Side-chain variants of a minibinder against a bacterial polymerase nucleotidyl transferase domain-containing protein

The surface covered by the binder was a largely hydrophobic stretch of strand, together with neighboring helices and loops that carried both nonpolar and charged side chains. It belonged to a bacterial polymerase nucleotidyl transferase domain-containing protein, and the binder was a 74-residue helical miniprotein. All structures and binding outcomes described here were predicted by computation, and none was measured.

Target sequence: MTIETFIEKLKEACPAGLLSVVLYGSAAAGDHLPKKSDLNILVLLADLKLQRLKALAPVAAAWDRAGHPAPLLFTPGQLRQSADVFPIELLDMQDAHRILVGEDLIGAIEVHRNNLRLQIEHELKGQHIQLRREYLLTRGKAGAVVRLMVESLSTFMVLFRAALRLYQPAVPLQKMEALKALTAFIPFRLDVFQTLQAVKAGEQSRRGLPVDELFSGYLESIELVINAVDSFDTSGG

Starting binder sequence: GRPDPPLLRALKARLRDLARRLREAIARVDAAGGGADDEQYAELEETWFEEFFAMMVVLVRWNDAENHAFLRSL

Each mutant carried one edit to the binder and was compared with the baseline, meaning the best design up to that point, initially the starting sequence.

The edit M56V replaced a methionine in binder helix 2 that lay against target L72, F74 and M93. It was predicted to be severely damaging. No reliable bound arrangement was obtained, so the new contacts were unknown. Valine is shorter, branches close to the backbone and favors helices less, and it probably could not fill the space reached by methionine.

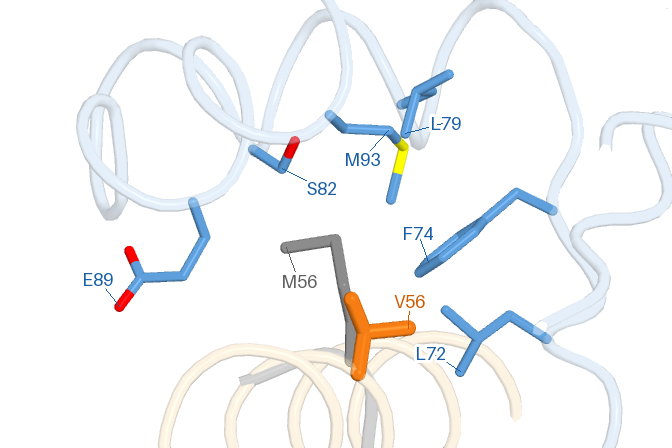
M56V laid onto the baseline pose near target L72, F74 and M93, with the old side chain in gray, the new one in orange and target residues in blue. These views use one predicted model apiece and draw its polar contacts as dashes; the text counts only contacts that most of the models share.

N63L changed a binder loop asparagine that only grazed target N40 and P69. Predicted binding was much weaker, and the mutant could not be placed on the target with confidence. Such light contacts did not explain so large a loss, although asparagine may have supported a loop conformation that leucine adopts poorly.

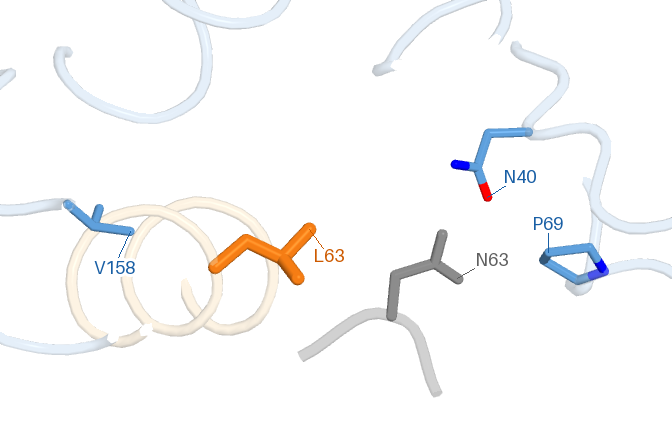
N63L laid onto the baseline pose, with target N40, P69 and V158.

F49Y added a hydroxyl to a helix 2 ring that rested on target F74 and Q78. This mutant came out far behind in the prediction, with no dependable model of its complex. The hydroxyl may have lacked either room or a hydrogen-bond partner to compensate for its removal from water.

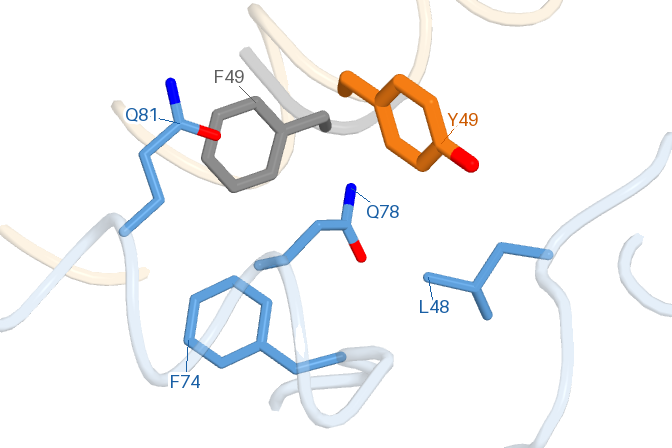
F49Y beside target L48, F74, Q78 and Q81.

R61W put tryptophan in place of a helix 2 arginine that lay along target E89 and formed salt bridges with target E89 and E123. The change was computed to be highly unfavorable, and the binding geometry was left uncertain. A neutral indole cannot pair with two carboxylates as arginine can, and its bulk may have added to the cost.

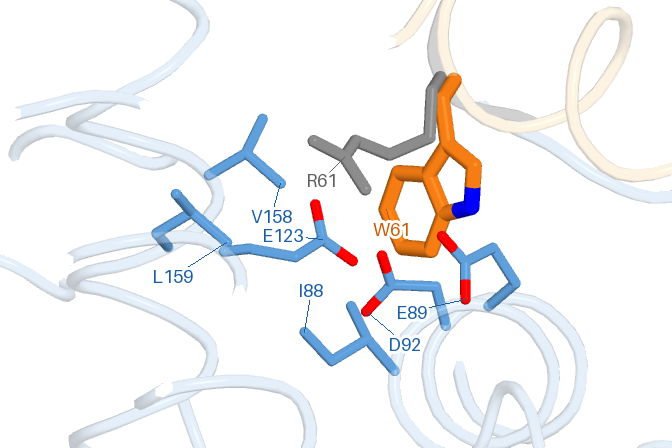
R61W laid onto the baseline pose among target E89, D92, E123 and V158.

F53E exchanged a helix 2 phenylalanine, in contact with target S82, V85 and F86, for glutamate. It was expected to hurt binding greatly. No convincing complex emerged, plausibly because a carboxylate is costly to bury against a mostly nonpolar patch.

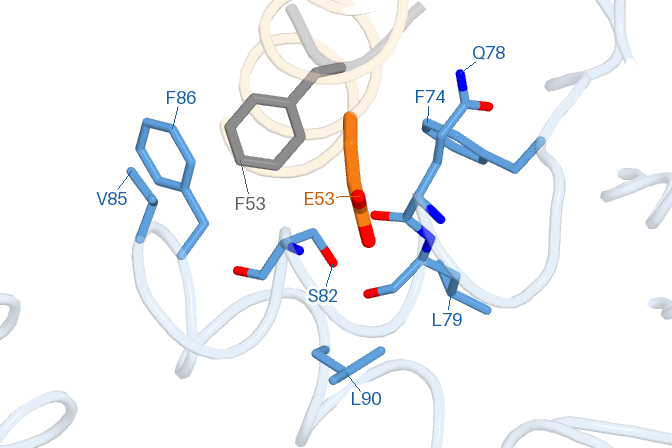
F53E laid onto the baseline pose near target F74, S82, V85 and F86.

In L59H, histidine replaced a helix 2 leucine that touched target L72. Predicted binding was far weaker, and the position of the binder could not be established. The polar imidazole was presumably a poor substitute in a contact between two aliphatic side chains.

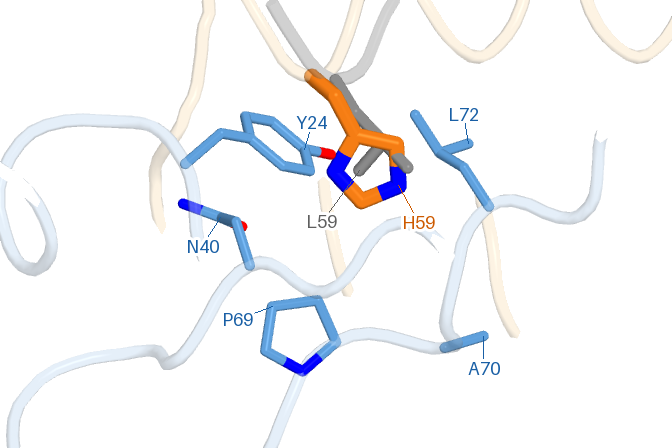
L59H with target Y24, N40, P69, A70 and L72.

F52Q introduced an amide where a helix 2 phenylalanine had covered target L72, L73 and F74. The edit was predicted to be strongly advantageous and was carried forward. Binder Q52 kept contact with target F74 and formed a hydrogen bond to the backbone of target L73. Elsewhere, binder R72 traded its salt bridge with target D64 for a hydrogen bond to the backbone of target H68. The likely lesson was that a strand with hydrophobic side chains can still present polar backbone groups, which glutamine can satisfy and phenylalanine cannot.

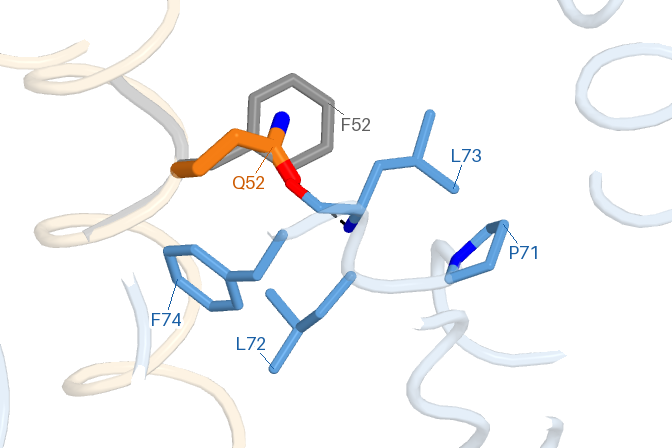
F52Q alongside target P71, L72, L73 and F74.

On the F52Q baseline, H68R altered a histidine in binder helix 3 that sat against target D38 and P69. It was computed to be unfavorable. Arginine retained both contacts and added a salt bridge to target D38. Binder R72 also regained its bridge to target D64, binder L59 reached target P69, binder F53 shifted from target F74 to V85, and binder M56 lost target F86. The contacts offered no clear explanation, though the rearranged hydrophobic packing may have outweighed the added charge pairs.

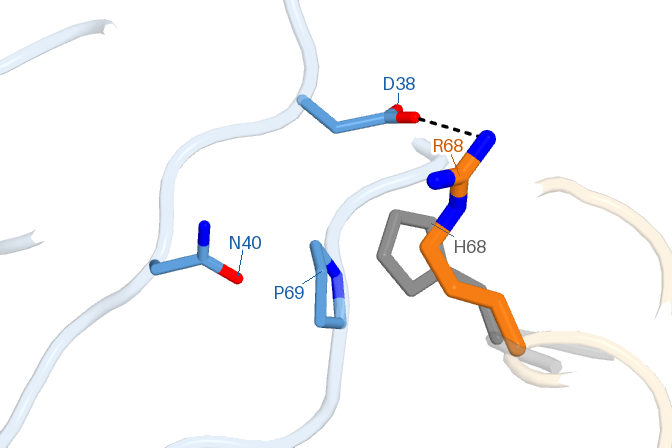
H68R next to target D38, N40 and P69.

M56S placed serine at the helix 2 methionine, which in this baseline contacted target L72, F74, F86 and M93. The mutant fell far behind in the prediction and yielded no trustworthy bound structure. Together with M56V, this suggested that the site needed a long nonpolar side chain, since both a small polar and a short hydrophobic replacement fared badly.

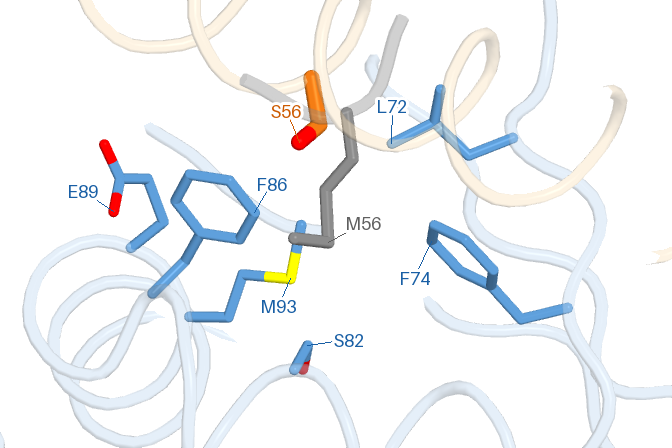
M56S among target L72, F74, F86 and M93.

V29A shortened a valine in binder helix 1 that leaned on target L50. Predicted binding was weaker. Alanine scarcely reached the target leucine, so the loss probably reflected reduced hydrophobic coverage of that helix.

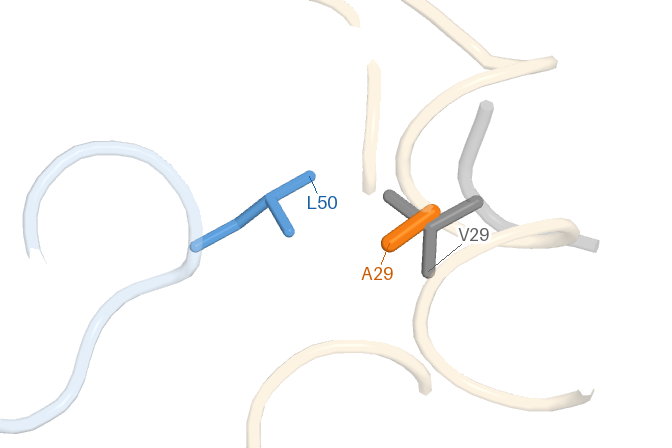
V29A opposite target L50.

W48F reduced the size of a helix 2 aromatic residue that contacted target L53 and L73. It came out ahead in the prediction and joined F52Q in the baseline. The phenylalanine kept both partners and also met target L48. Binder E45 gained contact with target K49 and binder R72 recovered its salt bridge with target D64, while binder F49 lost target Q81 and binder R61 lost target V158. A smaller, wholly nonpolar ring may have settled more easily among the leucines.

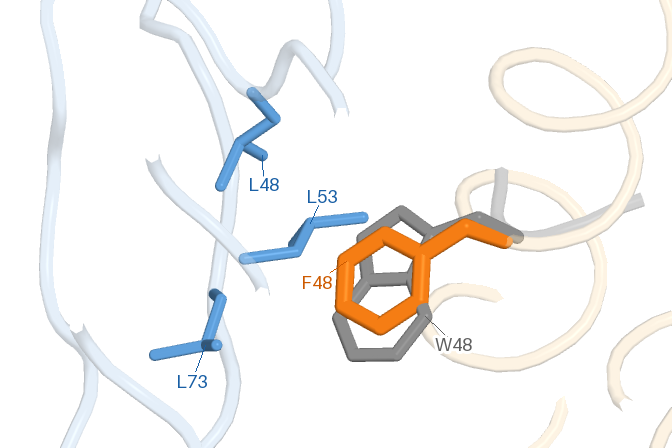
W48F with target L48, L53 and L73.

With F52Q and W48F in place, R61L substituted leucine for the helix 2 arginine that bridged target E89 and E123. The edit was expected to hurt. Leucine lay against target E89 and V158, but the salt bridges were gone. Binder V60 picked up target D92, and binder M56 lost target S82. The added packing apparently did not make up for the missing charge.

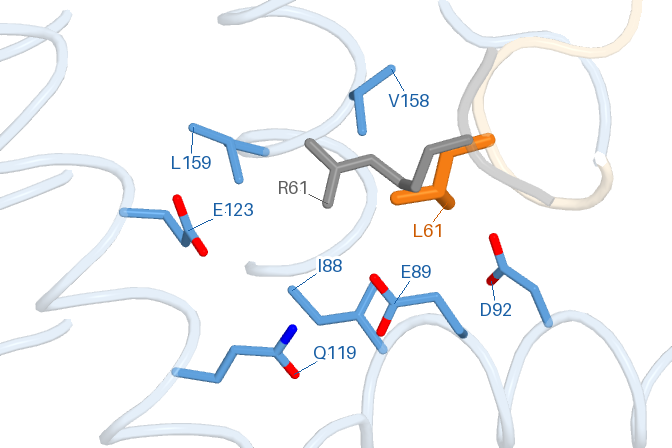
R61L near target E89, D92, E123 and V158.

R61A cut the same arginine, the partner of target E89 and E123, back to a methyl group. It was predicted to be damaging. Alanine made only marginal contact with target E89, and binder H68 no longer touched target D38. Because alanine was unlikely to crowd the site, the result pointed to the loss of arginine's own interactions.

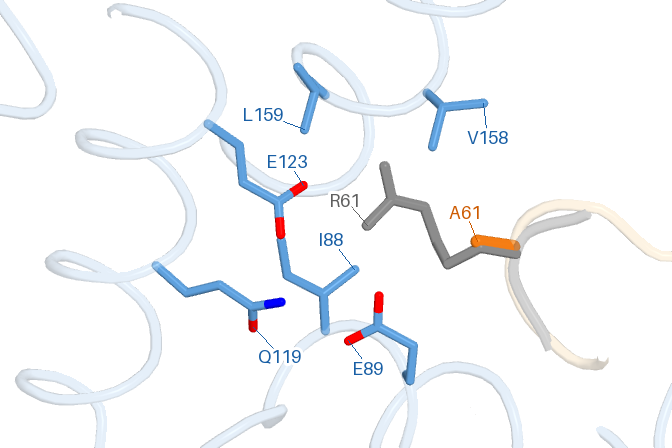
R61A near target I88, E89, E123 and V158.

R61Q offered target E89 and E123 a neutral polar side chain in place of their salt-bridging arginine. This was computed to be very unfavorable. Glutamine formed a hydrogen bond with target E89, binder F49 and V60 gained target Q81 and D92 respectively, and binder M56 lost target S82. Every replacement tried at binder position 61 removed the positive charge and lost ground, consistent with a need for charge pairing. The contacts did not show why glutamine fared worse than leucine or alanine.

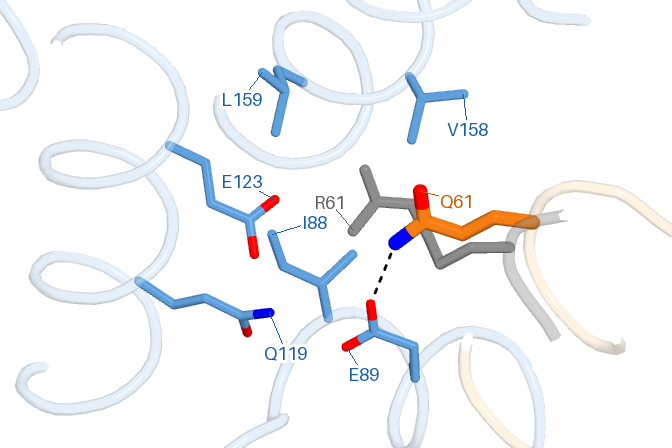
R61Q near target E89, Q119, E123 and V158.

F53L, also made on the baseline carrying F52Q and W48F, replaced the helix 2 ring that touched target S82, V85 and F86. Predicted binding was stronger, and the edit was retained. Leucine kept target S82 and F86 and contacted target F74 instead of V85. Binder I26, F49 and V60 gained contacts with target L50, Q81 and M93, respectively. Read alongside F53E, the result suggested a site that needed a nonpolar residue, with leucine perhaps letting the helix seat more closely than the larger ring did.

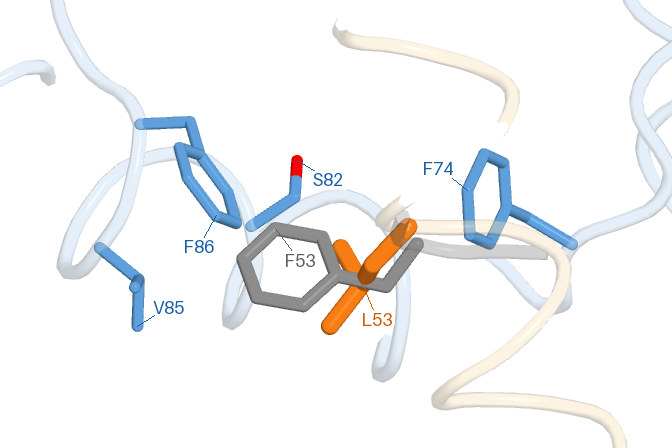
F53L with target F74, S82, V85 and F86.

The best design of the series combined W48F, F52Q and F53L. It came out far ahead of the starting sequence in the prediction, and its interface was modelled with confidence.

Final binder sequence: GRPDPPLLRALKARLRDLARRLREAIARVDAAGGGADDEQYAELEETFFEEQLAMMVVLVRWNDAENHAFLRSL

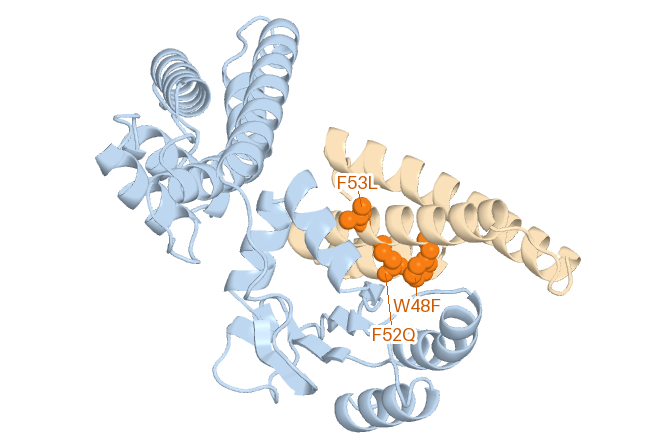
The whole final complex, with the target in pale blue, the binder in pale orange and the side chains changed by W48F, F52Q and F53L as orange spheres.

Overall, the predictions favored a binder whose second helix laid closely fitted nonpolar side chains across the target strand at L72 to F74 and its surroundings. On the binder, these were phenylalanine at 48 among the target leucines, phenylalanine at 49, leucine at 53, a long methionine at 56 and leucine at 59, supported by valine at 29 against target L50. The favored polar residues were glutamine at binder position 52, hydrogen bonded to the backbone of target L73, and arginine at 61, paired with target E89 and E123. Beyond helix 2, the preferred binder residues were histidine at 68 and asparagine at 63, which formed a hydrogen bond with target N40 in the final model.

The same predictions argued against shortening binder residues 29 or 56, adding polar or charged groups at 49, 53 or 59, placing leucine at 63 and removing the charge at 61. More bulk or charge was no guarantee of stronger predicted binding: the original aromatic residues at binder positions 48, 52 and 53 each trailed a smaller replacement, and arginine at 68 fell behind despite its new salt bridge.